Side-chain replacements at the interface between a nanobody and CutA

The target was the bacterial divalent cation tolerance protein CutA. Its modelled binding site was an acidic surface formed by two helical stretches and an adjoining loop.

Target sequence: MDVKLIVFTCSPDVADQITIQAAEHRLASQIYELPVGAHYLWSMPPRVASGVTLVMITRSDLSDELYEIILELCAPELAAIVSLPIEDVHKPYVKWMARYLAH

Starting nanobody (VHH) sequence: QVQLQESGGGLVQAGGSLRLSCAASGSTSGIRRMDWDRQAPGKQRELVATIARRGLILYADSVKGRFTISRDNAKNTVYLQMNSLKPEDTAVYYCNAVTRDSSGEWNRYWGQGTQVTVSS

Co-folded model of the target and the binder:
Amino acid sequence: MDVKLIVFTCSPDVADQITIQAAEHRLASQIYELPVGAHYLWSMPPRVASGVTLVMITRSDLSDELYEIILELCAPELAAIVSLPIEDVHKPYVKWMARYLAH
Amino acid sequence: QVQLQESGGGLVQAGGSLRLSCAASGSTSGIRRMDWDRQAPGKQRELVATIARRGLILYADSVKGRFTISRDNAKNTVYLQMNSLKPEDTAVYYCNAVTRDSSGEWNRYWGQGTQVTVSS
Repeated sequence: MDVKLIVFTCSPDVADQITIQAAEHRLASQIYELPVGAHYLWSMPPRVASGVTLVMITRSDLSDELYEIILELCAPELAAIVSLPIEDVHKPYVKWMARYLAH
Repeated sequence: QVQLQESGGGLVQAGGSLRLSCAASGSTSGIRRMDWDRQAPGKQRELVATIARRGLILYADSVKGRFTISRDNAKNTVYLQMNSLKPEDTAVYYCNAVTRDSSGEWNRYWGQGTQVTVSS
């Protein structure tokens, strides 16, 4: 199973909606919410805002659906969505992911 | 290109109701999200309500429970039902559409705005 982290930062209201959608459609097996002070460097002067960083564990073939949900709420604003391949996952957790995540 | 026409603004007493409409025309098949924003004099524009094609609905905390966003796909029209209006709801209300074209590019189109004035 190919597994990814998806990381991005948004407002708390957007984070709540992405979390609801991801859970409802079983698109992520774990979602971490990290309260942050975000510096958006693409504006002049840089925009500073309180926000939430979501870190989501998912199966690699589900990441495009997560991107679509994120972009529907964040576009046309630039969304700094990054993904990281996960090198290794605890085997019992992989078994749970396989049962839980959307097919 | 998407064109947006707002209507339904006006003067209303506190506690009253208004229904805003936003009719979309042009290349409407690419619309992924419709937003209502508002801007009061001397304040920054703020998001009021969102309705996305996937059925996602968001409200600003200040309007939650009082305002309802809805969509009529047959008319390509989005509505904002505003109940229990307060003087602080006084603003120009802007409809905007977020689209994704066939090349995958995201765009935003704005209506001209409609004035809502809530008297005490």

Residues are numbered sequentially along each chain, not by an antibody scheme. On CutA, one helical part of the site ran from Asp13 to His25, the other from Glu68 to Cys74, and the loop comprised Ala75, Pro76 and Glu77. All structures and binding effects described here were computed and would require testing by experiment. Each mutant was compared with its parent sequence, the best design at that point.

(1) The first mutant combined p.Leu58Gln and p.Tyr59Phe in CDR2, where Leu58 had rested against CutA Asp13 and Gln17 and Tyr59 had grazed Asp13. Computed binding went down sharply. No reliable bound arrangement emerged, and the effects of the two replacements could not be separated.

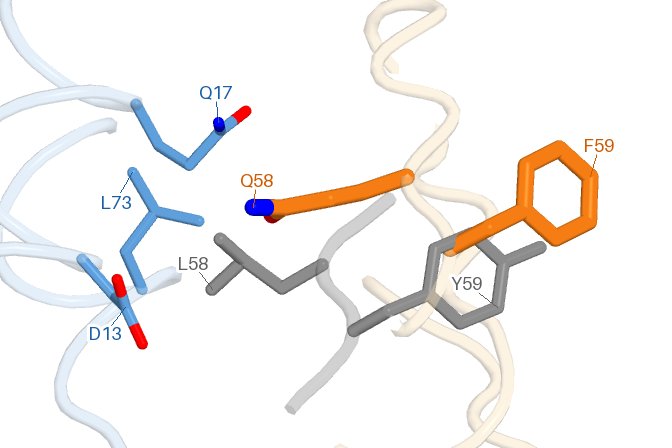
The p.Leu58Gln and p.Tyr59Phe mutant near CutA Asp13, Gln17 and Leu73, with old side chains gray, new ones orange and target residues blue. Only one of the repeated predictions is pictured each time, with dashes for its possible hydrogen bonds; the description keeps to bonds found in a majority of the models.

(2) In CDR3, p.Arg108Phe replaced an arginine that lay against CutA Pro76. The change was predicted to be severely damaging. The nanobody could not be placed with confidence, perhaps because a positive charge had been removed near the target's acidic Glu77.

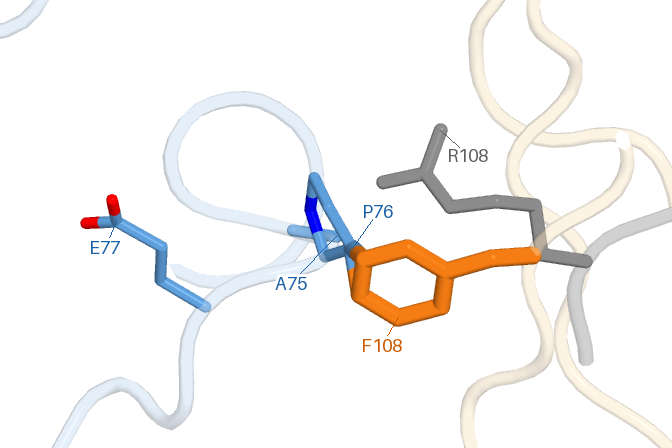
The p.Arg108Phe replacement beside CutA Ala75, Pro76 and Glu77.

(3) The next mutant paired p.Arg33Tyr in CDR1 with p.Trp106Tyr in CDR3. Arg33 had hydrogen-bonded to the backbone of CutA Glu72, Leu73 and Ala75, while Trp106 had covered the target's Leu71, Glu72, Ala75 and Pro76. The modelled interaction became much weaker, with no dependable complex. Tyrosine offers neither arginine's array of hydrogen-bond donors nor tryptophan's breadth, so either replacement could have been responsible.

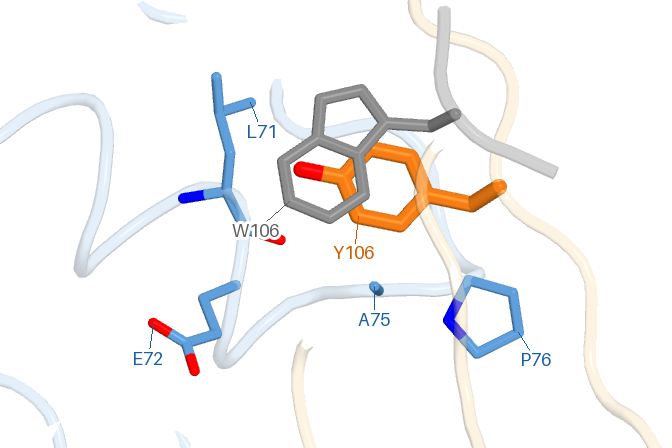
The p.Trp106Tyr replacement with CutA Leu71, Glu72, Ala75 and Pro76.

(4) On its own, p.Leu58Ile exchanged the leucine facing CutA Asp13 and Gln17 for its isomer. A large fall in computed binding followed. Isoleucine branches closer to the backbone, which may have mattered in this particular parent sequence, but the model was too uncertain to show a cause.

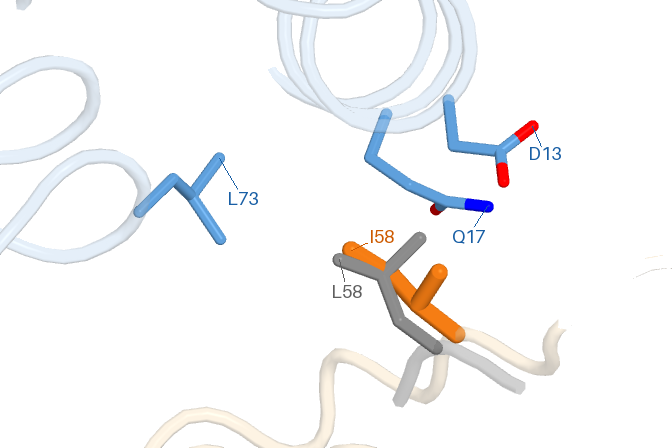
The p.Leu58Ile replacement with CutA Asp13, Gln17 and Leu73.

(5) With p.Leu56Gln, an amide replaced the CDR2 leucine that touched CutA Gln17, Gln21 and Leu73. This was predicted to be advantageous, and the mutant became the parent sequence. Gln56 still met Gln17 and Leu73. Nearby, nanobody Arg53 gained a salt bridge to CutA Glu72, and Arg54 shifted its packing from Glu72 to Gln21. A polar side chain probably suited the target's glutamines better, although the rearranged arginines may also have contributed.

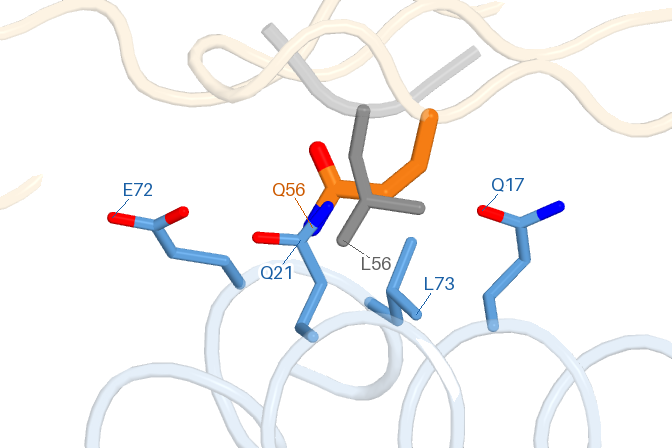
The p.Leu56Gln replacement among CutA Gln17, Gln21, Glu72 and Leu73.

(6) The replacements p.Leu58Ile and p.Arg108Gly were made together. In the parent sequence, Leu58 now touched only CutA Asp13, while Arg108 lay against Pro76 and formed a salt bridge with Glu77. Computed binding went down. Ile58 reached CutA Asp13, Val14 and Gln17, but Gly108 merely brushed Pro76, the salt bridge was gone, and nanobody Trp106 also lost Pro76. The looser hold on the target loop was a plausible cause.

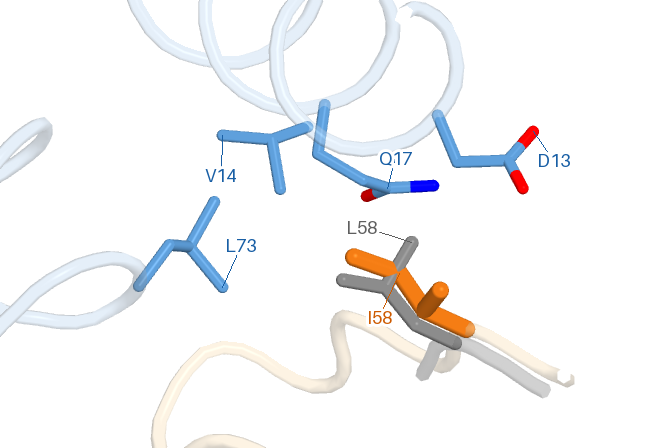
The p.Leu58Ile replacement facing CutA Asp13, Val14, Gln17 and Leu73.

(7) Two arginines were exchanged in p.Arg33Asn and p.Arg54Leu. Arg33 had bonded to the target backbone and leaned on Leu73; Arg54 had touched CutA Gln21 and Ile69 and paired with Glu72. The combination was predicted to be highly damaging and gave no trustworthy binding mode. Asparagine may have been too short to reach the backbone, though this mutant alone could not apportion the loss.

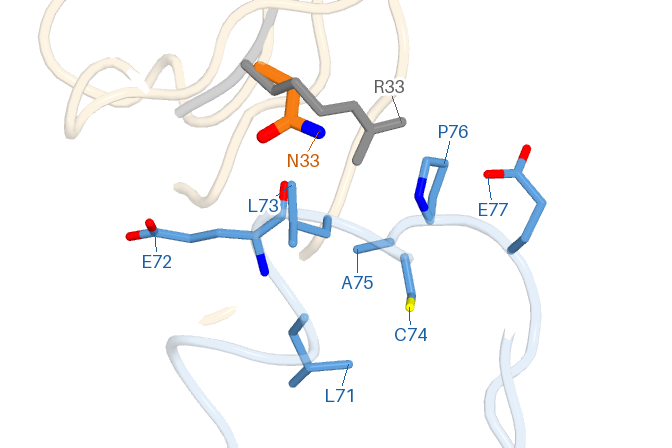
The p.Arg33Asn replacement, overlaid on the parent's pose, with CutA Leu71 to Glu77.

(8) In CDR1, p.Arg32Trp put an aromatic ring system in place of an arginine that formed salt bridges with CutA Glu68 and Glu72. The modelled interaction weakened greatly. No convincing complex remained to inspect, but lost charge pairing and added bulk were both possible reasons.

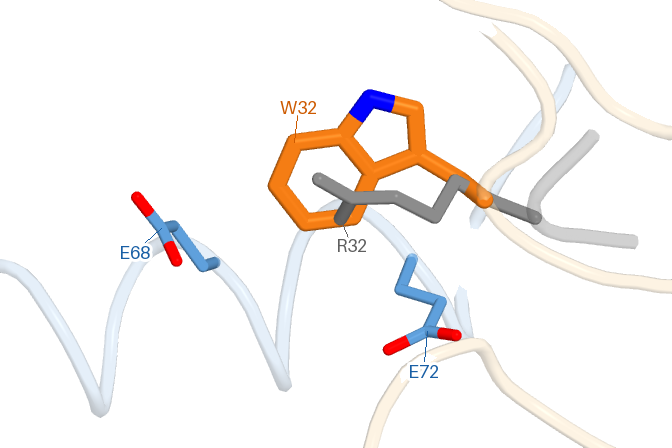
The p.Arg32Trp replacement beside CutA Glu68 and Glu72.

(9) The replacement p.Tyr59Gly removed a side chain from a position with only a glancing contact to CutA Asp13. Computed binding dropped steeply, and the nanobody's placement became uncertain. So slight a contact did not explain the result; tyrosine may instead have supported the shape of CDR2, which glycine would make more flexible.

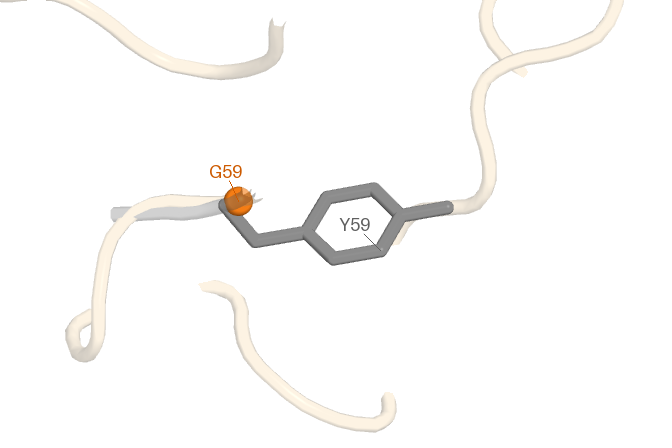
The p.Tyr59Gly replacement, overlaid on the parent's pose, with no target residue near enough to draw.

(10) Here p.Leu58Ile was combined with p.Arg100Lys in CDR3. Leu58 had contacted CutA Asp13, and Arg100 had formed a salt bridge with Glu68. The modelled interaction got stronger, and both replacements entered the parent sequence. Lys100 kept the salt bridge, and Ile58 spread across CutA Asp13, Val14 and Gln17. Nanobody Gln56 also reached Gln21, and Ile57 gained a backbone hydrogen bond with Gln17. Closer seating of CDR2 may have helped, but neither replacement could be credited alone, especially as both earlier Ile58 mutants had fared poorly.

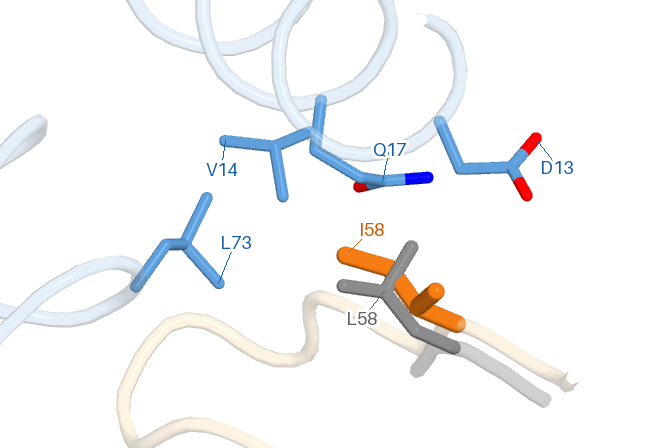
The p.Leu58Ile replacement alongside CutA Asp13, Val14, Gln17 and Leu73.

(11) In CDR2, p.Arg53His altered a residue that both lay against CutA Glu72 and formed a salt bridge with it. The replacement was predicted to be tolerated, with no clear gain, and was not retained. His53 kept the packing without the salt bridge, while nanobody Arg54 took over from Arg32 in pressing against Glu72. The charge at position 53 thus seemed dispensable, perhaps because other arginines already paired with that glutamate.

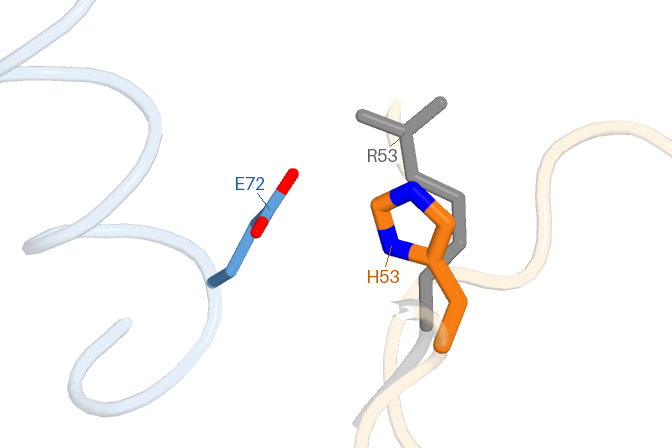
The p.Arg53His replacement next to CutA Glu72.

(12) Tested singly, p.Arg54Leu replaced the arginine that contacted CutA Gln21 and Ile69 and paired with Glu72. Computed binding was essentially unchanged, and the parent sequence stood. Leu54 touched only Gln21, suggesting that the other contacts added little. By inference, p.Arg33Asn was the likelier source of damage in mutant 7, although the parent sequences differed.

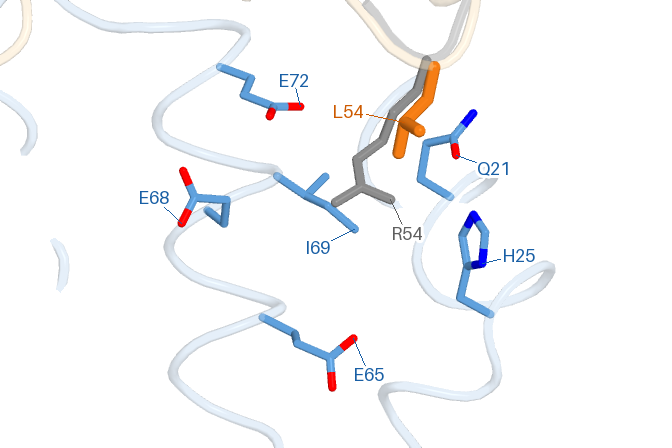
The p.Arg54Leu replacement amid CutA residues including Gln21, Ile69 and Glu72.

(13) The reversion p.Gln56Leu replaced the glutamine lying against CutA Gln17, Gln21 and Leu73. It made the modelled interaction far weaker. Leu56 kept Gln21 and Leu73 but lost Gln17, and the backbone hydrogen bond between nanobody Ile57 and Gln17 disappeared. At CutA Glu72, nanobody Arg54 gained packing and a backbone hydrogen bond, whereas Arg53 lost its salt bridge and Arg32 its packing. Glutamine apparently helped to position CDR2 across the two helices.

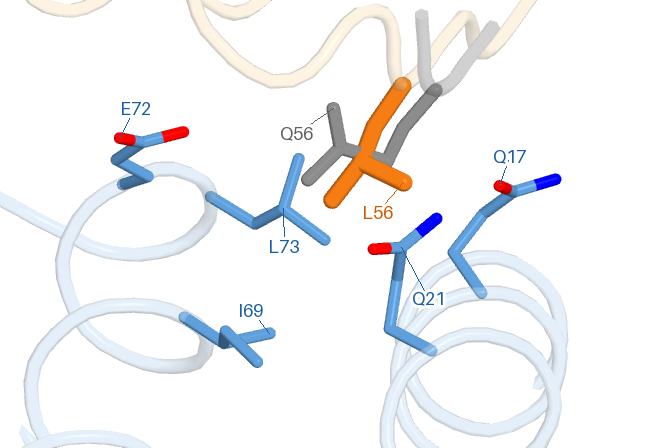
The p.Gln56Leu replacement with CutA Gln17, Gln21, Ile69, Glu72 and Leu73.

(14) With p.Arg53Ile, a branched hydrophobic residue replaced the arginine that touched and paired with CutA Glu72. Computed binding went up, and the replacement was carried forward. Ile53 rested against Glu72, as nanobody Arg54 now did too, while neither position 53 nor Arg32 retained a salt bridge to it. Since histidine had been neutral, the gain probably reflected the fit of a compact aliphatic side chain more than the removal of charge.

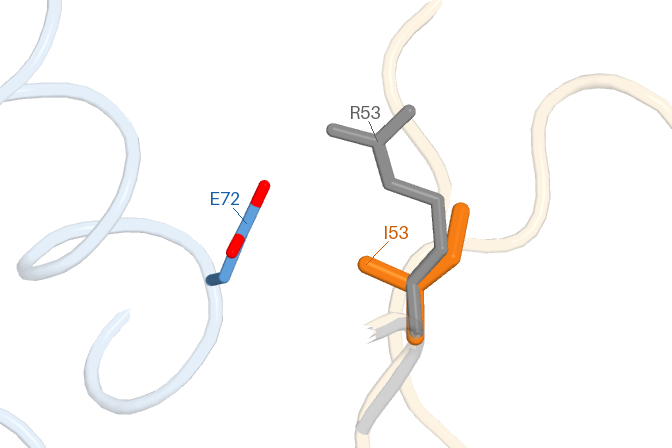
The p.Arg53Ile replacement next to CutA Glu72.

(15) The single replacement p.Arg33Val changed the arginine that contacted CutA Leu73 and bonded to the backbone of Glu72, Leu73 and Ala75. It was predicted to be very damaging, leaving no well-defined complex. Valine's side chain cannot donate hydrogen bonds. As with tyrosine and asparagine, the likely deficit was a long cationic group able to engage the carbonyls exposed at the helix end.

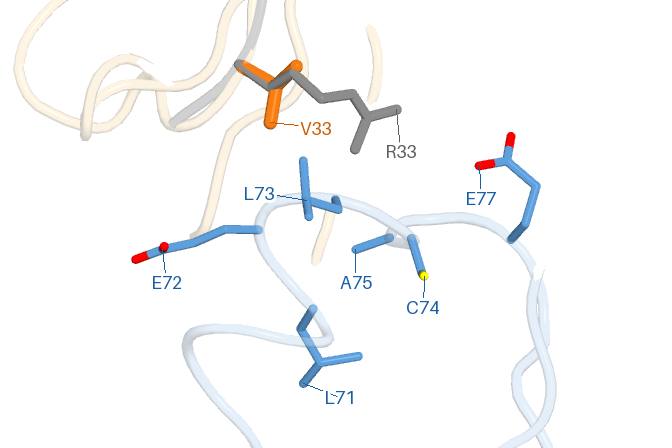
The p.Arg33Val replacement, overlaid on the parent's pose, with CutA Leu71 to Ala75 and Glu77.

(16) In the parent sequence carrying Ile53, p.Gln56Leu again replaced the glutamine contacting CutA Gln17, Gln21 and Leu73. Computed binding fell heavily. This time no reliable placement was obtained, but the result agreed with mutants 5 and 13 in suggesting a preference for the polar amide.

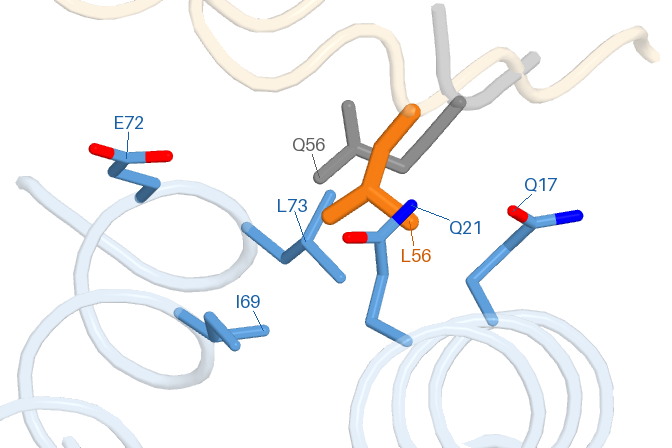
The p.Gln56Leu replacement near CutA Gln17, Gln21, Ile69, Glu72 and Leu73.

The best design overall was mutant 14, which carried p.Arg53Ile, p.Leu56Gln, p.Leu58Ile and p.Arg100Lys. Its predicted binding was far better than that of the starting nanobody, and its interface was modelled with confidence.

Final sequence: QVQLQESGGGLVQAGGSLRLSCAASGSTSGIRRMDWDRQAPGKQRELVATIAIRGQIIYADSVKGRFTISRDNAKNTVYLQMNSLKPEDTAVYYCNAVTKDSSGEWNRYWGQGTQVTVSS

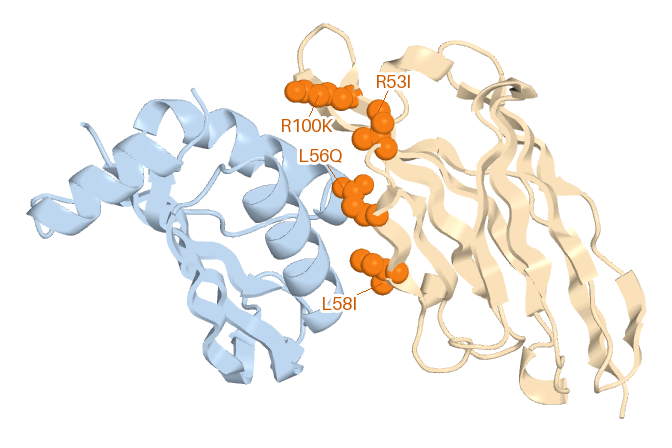
The whole final complex, with CutA pale blue, the nanobody pale orange and side chains differing from the start as orange spheres.

Taken together, the predictions favored a binder that held the helix end and loop of CutA: arginine at position 33 to bond with the backbone, Val98 and Trp106 to cover Ala75 and Pro76, and cationic Lys100 and Arg108 to meet Glu68 and Glu77. In CDR2, they favored glutamine over leucine at position 56 and an aliphatic residue at 53 against the target's Glu72. Binder position 54 accepted arginine or leucine, whereas isoleucine at 58, facing CutA Asp13, Val14 and Gln17, succeeded only in the company of Gln56 and Lys100. The predictions argued against replacing the binder's Arg33, removing the charge at 108, or introducing tryptophan at 32 or glycine at 59. Even on this acidic site, well-placed positive charges appeared to matter more than additional salt bridges to Glu72.